Client: How does a binder grip a site where oily side chains sit beside an aspartate and backbone groups that need hydrogen-bond partners? My target is GrlR, a type III secretion system negative regulator from Paracoccaceae.

Target sequence: MPQLADGTYVVSFESSLGAFGGGTVMIKGYRISGGDIGYLYEGQLEESGDDLVGHVKVTQHDKTMESVFGDIEQFDIDLKGRVIDDRGIFKGAVAGFPMFQLTVRLDLHEKVGGAAVI

Starting nanobody: EVQLLESGGGEVQPGGSLRLSCAASGFTFSDYFMSWYRQAPGKQREWVSVISSGGSTEYAESVKGRFTISRDNAKNTLYLQMSSLRAEDTAVYYCAKLPDEGSPWHAYWGQGTLVTVKP

The predicted pose of the binder on its target:
Amino acid sequence: MPQLADGTYVVSFESSLGAFGGGTVMIKGYRISGGDIGYLYEGQLEESGDDLVGHVKVTQHDKTMESVFGDIEQFDIDLKGRVIDDRGIFKGAVAGFPMFQLTVRLDLHEKVGGAAVI
Amino acid sequence: EVQLLESGGGEVQPGGSLRLSCAASGFTFSDYFMSWYRQAPGKQREWVSVISSGGSTEYAESVKGRFTISRDNAKNTLYLQMSSLRAEDTAVYYCAKLPDEGSPWHAYWGQGTLVTVKP
Repeated sequence: MPQLADGTYVVSFESSLGAFGGGTVMIKGYRISGGDIGYLYEGQLEESGDDLVGHVKVTQHDKTMESVFGDIEQFDIDLKGRVIDDRGIFKGAVAGFPMFQLTVRLDLHEKVGGAAVI
Repeated sequence: EVQLLESGGGEVQPGGSLRLSCAASGFTFSDYFMSWYRQAPGKQREWVSVISSGGSTEYAESVKGRFTISRDNAKNTLYLQMSSLRAEDTAVYYCAKLPDEGSPWHAYWGQGTLVTVKP
């Protein structure tokens, strides 16, 4: 049985620099797709013992939404976390920006049959 | 429209001091985390310091003890007091408004102010 059910999740981010926000992702077979108002998320999670580890590519889809990294339109996030009380709790790191540490929360919004529409 | 205008840059000798200002408009300044970044020629933009809406501060290790971030919410102005300046502090300094909702990756930037520490 997977630690995270297939479905649509609300994702929330908090960074060590105080940036806050969120988006929506579909998780199906640990494949991640979704985004927010300015950025697309594509990635995958894998089970590692009791942990989940993942890699997510974040790509700007709205050129007017200049990133916290300046002129960078695409960057990668490495995740490690687990399910606690039916929600995903992850720490994240942004490749090339070690000061930008993340806490990421996944809250199930709709289980099975909820396909993410980007 | 969010607008951020940095000022106070210039040339300074090593060991000198400068105070940078960032005039903000187009948003409720007191509600947001504000940050300073810098970019030396040929290098990536680098985080320098952040101040929360409540006034809590954090600094990059390279500037800790030498730089002080502050804000004046009545004047919608962010400050960076720089002391004990070194050649490696030479950069364009940028003011940034960080998100509190929506996309966590989107920041608004000023146009920057140049600080040159002469060798």

Consultant: It has to cover the grease while satisfying the polar groups, which this nanobody does mainly through CDR3. Every structure and outcome here is computed, and none is measured. Numbering runs sequentially along each chain, not by an antibody scheme. Each step edits the best binder so far, called the reference, and is compared with it.

Client: What does A107V do? The alanine rests against target V68 and shares a backbone hydrogen bond with E66.

Consultant: Predicted binding is far weaker, and no reliable bound arrangement emerges. A branched side chain probably crowds the place where the two backbones meet.

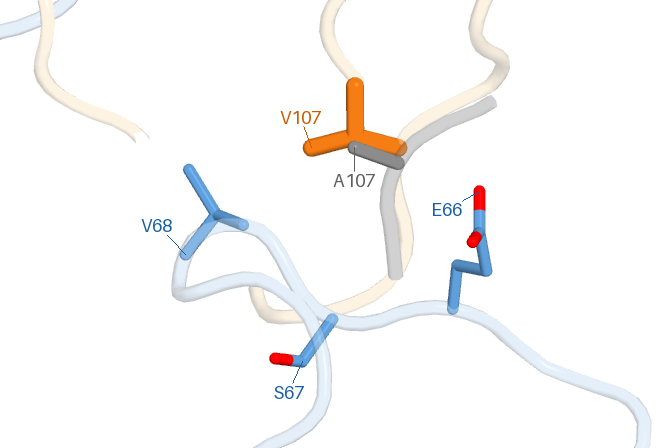
A107V beside target E66, S67 and V68, with the old side chain gray, the new one orange and target residues blue. Dashes in these pictures mark polar contacts in a single prediction; the text counts only contacts that most of the models share.

Client: And F33N/S103F? Binder F33 lies against target L17 and G18, while S103 hydrogen-bonds to target D36.

Consultant: It scores below the reference, and its placement is uncertain. Losing either the aromatic cover or the hydroxyl could be responsible.

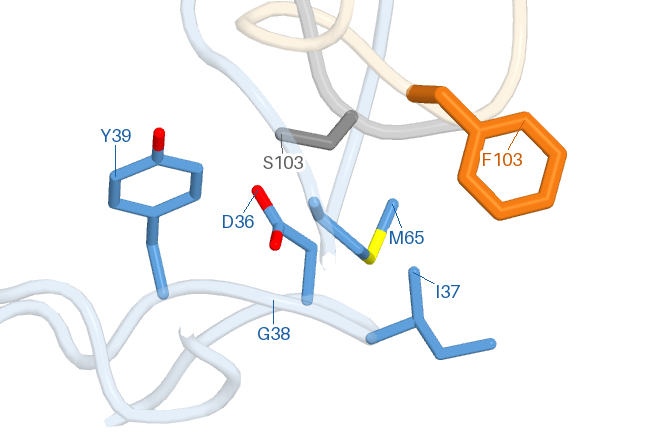
S103F with target D36, I37, Y39 and M65.

Client: What about V50E/A107K? V50 in CDR2 only grazes target L17, and A107 meets target E66 and V68.

Consultant: Computed binding drops sharply, leaving no dependable pose. Both edits put charge near hydrophobic residues, and lysine, like valine, may be too large at 107.

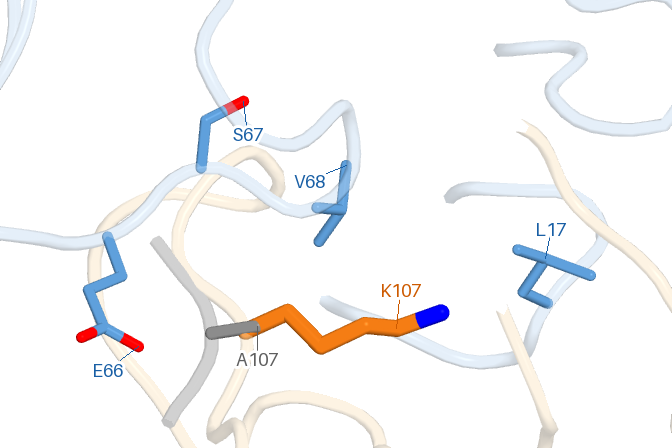
A107K with target L17, E66, S67 and V68.

Client: P99F/P104W replaces two CDR3 prolines. P99 touches target A19 and pairs with the backbone of F20; P104 touches target F13 and G21. What happens?

Consultant: This is a much poorer predicted binder, with no convincing fit. The prolines may hold the loop in shape, or the large rings may lack room.

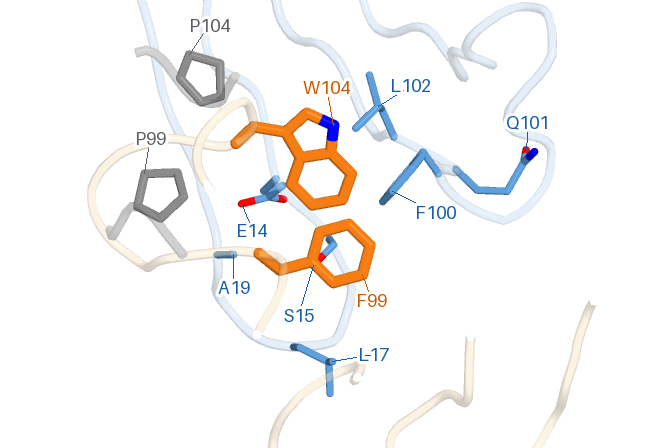
P99F/P104W among target S15, L17, A19, F100 and L102.

Client: How about S103Y/W105N? S103 bonds to target D36. W105 sits among target F13, Y39, F75, I77, F100 and L102, hydrogen-bonds to Y41 and pairs with the backbone of V68.

Consultant: The modelled interaction gets far weaker, and the binder cannot be placed with confidence. Asparagine would fill that oily pocket poorly, though tyrosine at 103 may share the blame.

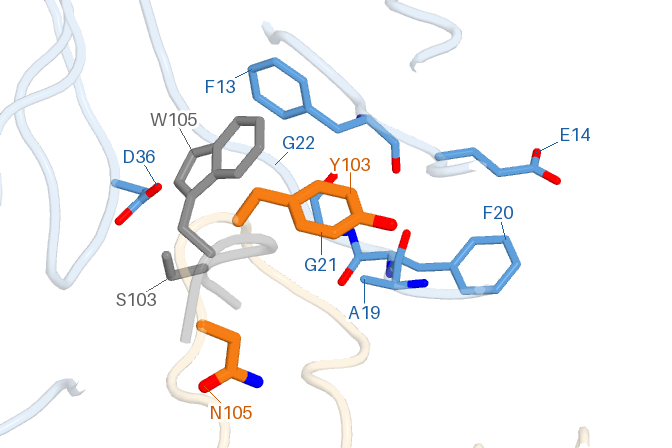
S103Y/W105N laid onto the earlier design's pose, with target F13, F20, G21 and D36.

Client: What of E101R/W105F? E101 brushes target F20 and G21, and W105 occupies the pocket, bonded to target Y41.

Consultant: Predicted binding is about unchanged, so the starting design remains the reference. R101 makes a backbone bond with target F20. F105 keeps most pocket contacts and reaches target V58, but loses F13 and the hydrogen bond to Y41. The smaller ring seems acceptable, although the two edits could offset each other.

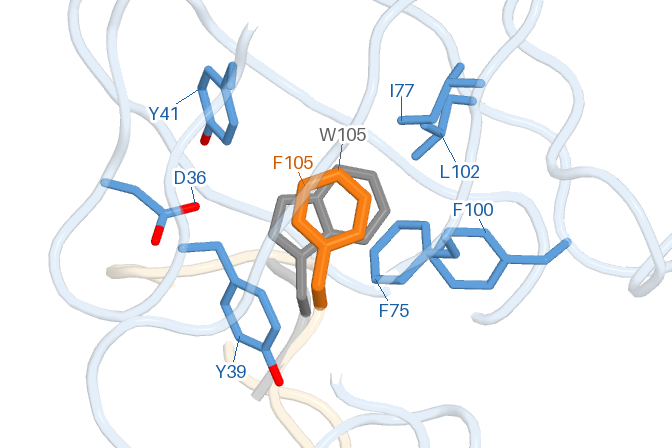
W105F among target Y39, Y41, F75, I77, F100 and L102.

Client: And L98H/W105F? L98 in CDR3 leans on target L17, with W105 in that same pocket.

Consultant: Predicted binding is much stronger, and both edits enter the reference. H98 touches target A19 as well as L17. F105 nestles among target Y39, Y41, V58, F75, I77, F100 and L102, while its backbone bonds to Y39 and V68. The contrast with E101R/W105F suggests that histidine helps or arginine hinders, but neither edit is isolated here.

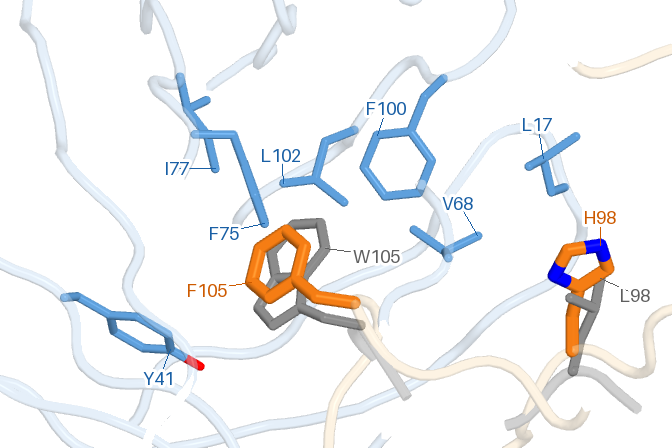
L98H/W105F with target L17, Y41, V68, F75, I77, F100 and L102.

Client: How does F33Y/S103T fare? F33 in CDR1 covers target L17 and G18; S103 bonds to target D36 and now touches Y39.

Consultant: It scores above the reference and replaces it. Y33 keeps the same partners, while T103 retains the hydrogen bond and nestles against both target D36 and Y39. Binder P104 gains target L102, and H106 bonds to the backbone of target E66, although H98 and P99 lose target A19 and P99 loses its bond to target F20. Threonine's methyl may improve the fit, but tyrosine could also contribute.

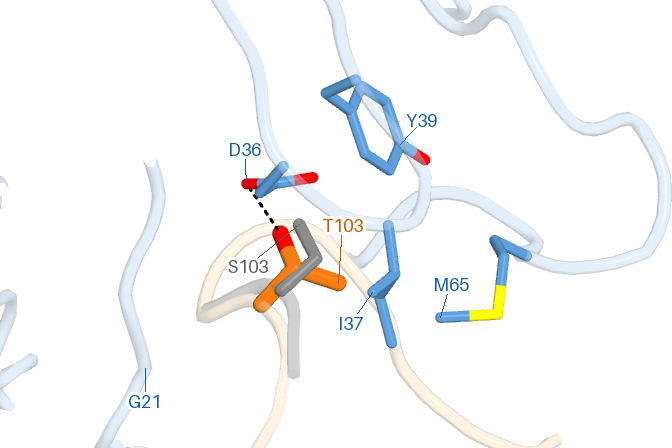
S103T beside target D36, I37, Y39 and M65.

Client: What about T103I alone? The threonine hydrogen-bonds to target D36 and touches Y39.

Consultant: Computed binding goes down steeply. Isoleucine contacts target I37, Y39 and M65, but cannot make the side-chain bond to D36. Binder E101 also loses a backbone bond to target F20, and F105 loses contact with target F13. Extra hydrophobic contact apparently cannot replace a hydroxyl beside that carboxylate.

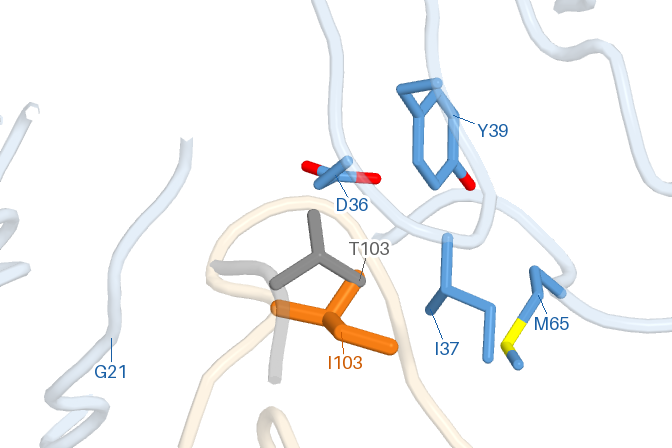
T103I beside target D36, I37, Y39 and M65.

Client: Y32S changes a CDR1 residue with no consistent target contact. What is the result?

Consultant: The modelled interaction gets stronger, so S32 is carried forward. It has no steady contact either, but binder P99 regains target A19 and its backbone bond with F20. An indirect effect on loop positioning is possible; direct contacts do not explain the gain.

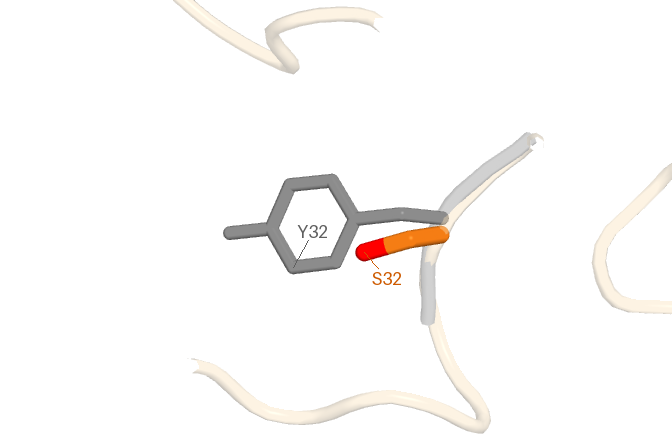
Y32S, with no target residue close enough to be drawn.

Client: What does T103S/F105W do? T103 engages target D36 and Y39, and F105 fills the pocket, including target F13 and V58.

Consultant: It scores far below the reference. S103 still bonds to target D36 but leaves Y39, and W105 bonds to target Y41. Binder P104 loses target L102, and framework Y37 loses its bond to the backbone of target V68. The larger ring may displace its neighbours, but this step cannot separate the edits.

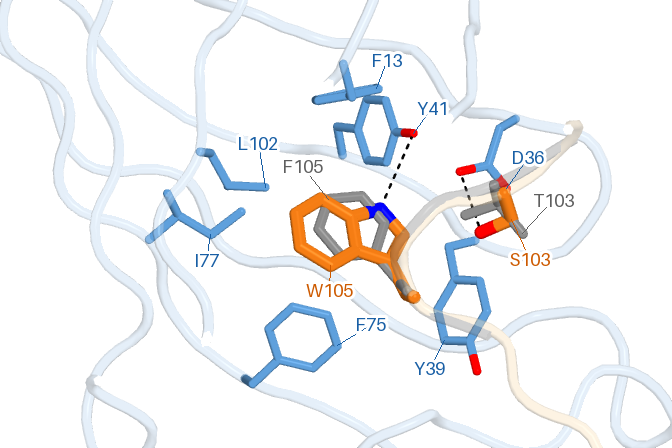
T103S/F105W with target F13, D36, Y39, Y41 and L102.

Client: And G102E/T103V? Binder G102 pairs with the backbone of target G22, and T103 bonds to target D36.

Consultant: Predicted binding is much weaker. E102 pairs with target F20 instead, and binder P99 loses its own bond there. V103 touches only target Y39. Valine has roughly threonine's shape without the hydroxyl, which again points to that hydrogen bond, though replacing glycine may also disturb the backbone pairing.

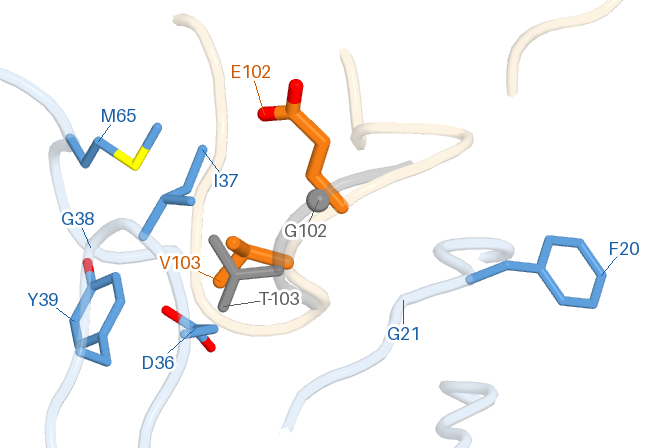
G102E/T103V near target F20, G21, D36 and Y39.

Client: How about H98L/F105W? H98 rests on target L17, and F105 is in the pocket.

Consultant: That makes a far poorer predicted binder. L98 still touches target L17, and W105 bonds to target Y41 but misses V58 and F100. Binder T103 loses target Y39, P104 loses target L102, and H106 loses its bond to target E66. The H98 and F105 pair seems to seat the whole loop better.

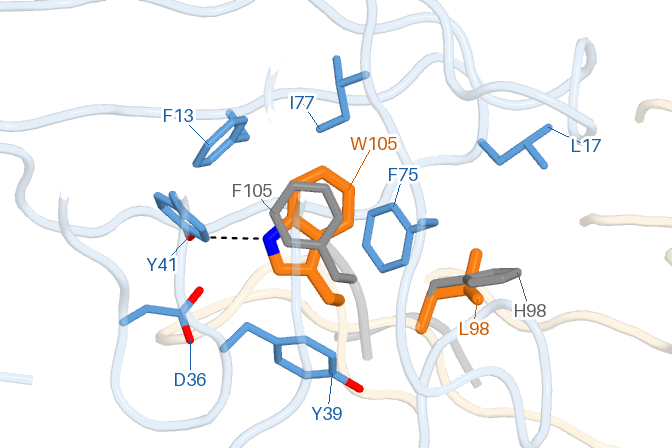
H98L/F105W with target F13, L17, Y39, Y41, F75 and I77.

Client: What happens with T103N, where threonine meets target D36 and Y39?

Consultant: Computed binding falls a long way, with no trustworthy pose to inspect. Polarity alone seems insufficient: the longer amide probably cannot meet target D36 in the space a hydroxyl occupies.

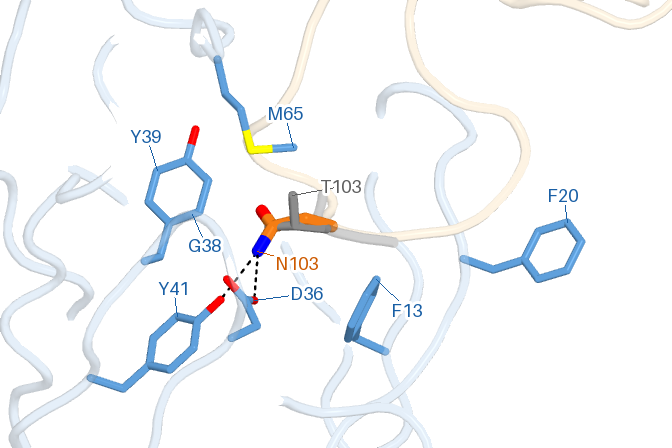
T103N among target F13, D36, Y39, Y41 and M65.

Client: And F105W/H106Y? Next to the pocket-filling F105, H106 lies against target M65 and E66 and bonds to the latter's backbone.

Consultant: The modelled interaction gets much weaker. W105 stays in the pocket and bonds to target D36, while Y106 keeps only target M65. Binder Y37, R45 and P104 lose their respective links to target V68, G70 and L102. Either larger ring could be shifting the binder.

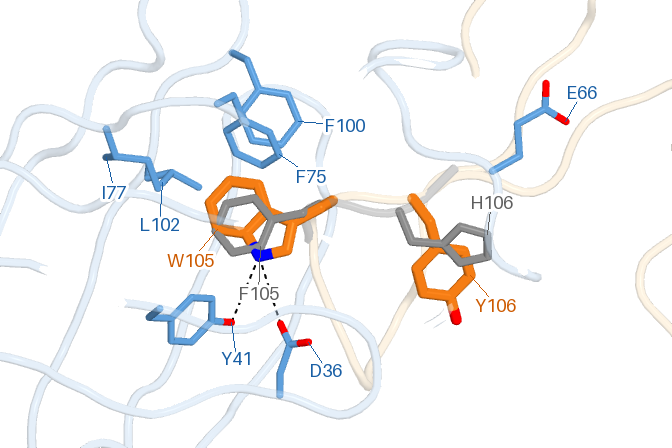
F105W/H106Y with target D36, Y41, E66, F75 and L102.

Client: What does D100N do? This CDR3 aspartate only skims target F20.

Consultant: It scores about level with the reference and is not kept. Asparagine makes the same glancing contact, so the charge here probably matters little.

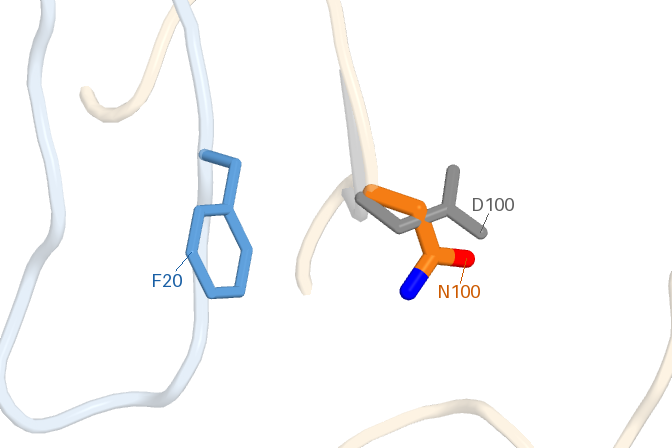
D100N beside target F20.

Client: What about T103S alone, at the contact with target D36 and Y39?

Consultant: Predicted binding is essentially the same, and the reference keeps threonine. Serine preserves the bond to target D36 and the contact with Y39, although binder F105 loses target F13 and H106 loses its bond to target E66. The hydroxyl appears to matter more than the methyl. This also points to tryptophan as the main problem in T103S/F105W, and cautions against crediting threonine for the gain from F33Y/S103T.

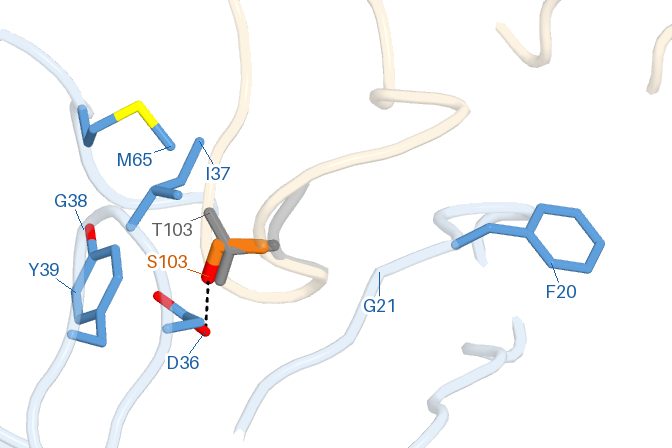
T103S beside target D36, I37, Y39 and M65.

Client: Which design comes out best overall?

Consultant: The one carrying Y32S/F33Y/L98H/S103T/W105F. It is a far better predicted binder than the start, and its interface is modelled with confidence.

Its sequence: EVQLLESGGGEVQPGGSLRLSCAASGFTFSDSYMSWYRQAPGKQREWVSVISSGGSTEYAESVKGRFTISRDNAKNTLYLQMSSLRAEDTAVYYCAKHPDEGTPFHAYWGQGTLVTVKP

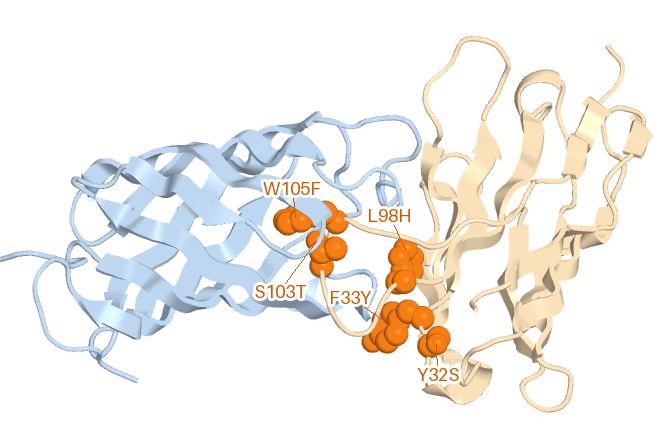
The whole final complex, with the target pale blue, the binder pale orange and side chains that differ from the start as orange spheres.

Client: So what does this target want from a binder?

Consultant: The predictions favor a CDR3 that puts phenylalanine at 105 into the hydrophobic pocket and a small hydroxyl residue, threonine or serine, at 103 beside target D36. Backbone hydrogen bonds flank this anchor: binder P99, E101 and G102 pair with target F20 and G22 on one side, while binder F105 and A107 pair with target V68 and E66 on the other.

Around that core, they favor binder H98 and Y33 against target L17, though each arrives with another edit, and serine over tyrosine at 32. Binder H106 holds target M65 and E66, and framework Y37, R45 and W109 meet the target loop from E66 to G70.

They argue against hydrophobic residues or asparagine at 103, added bulk at 107, and a return to tryptophan at 105. Binder P99, G102, P104 and H106 also look best left alone, although that evidence comes only from paired edits.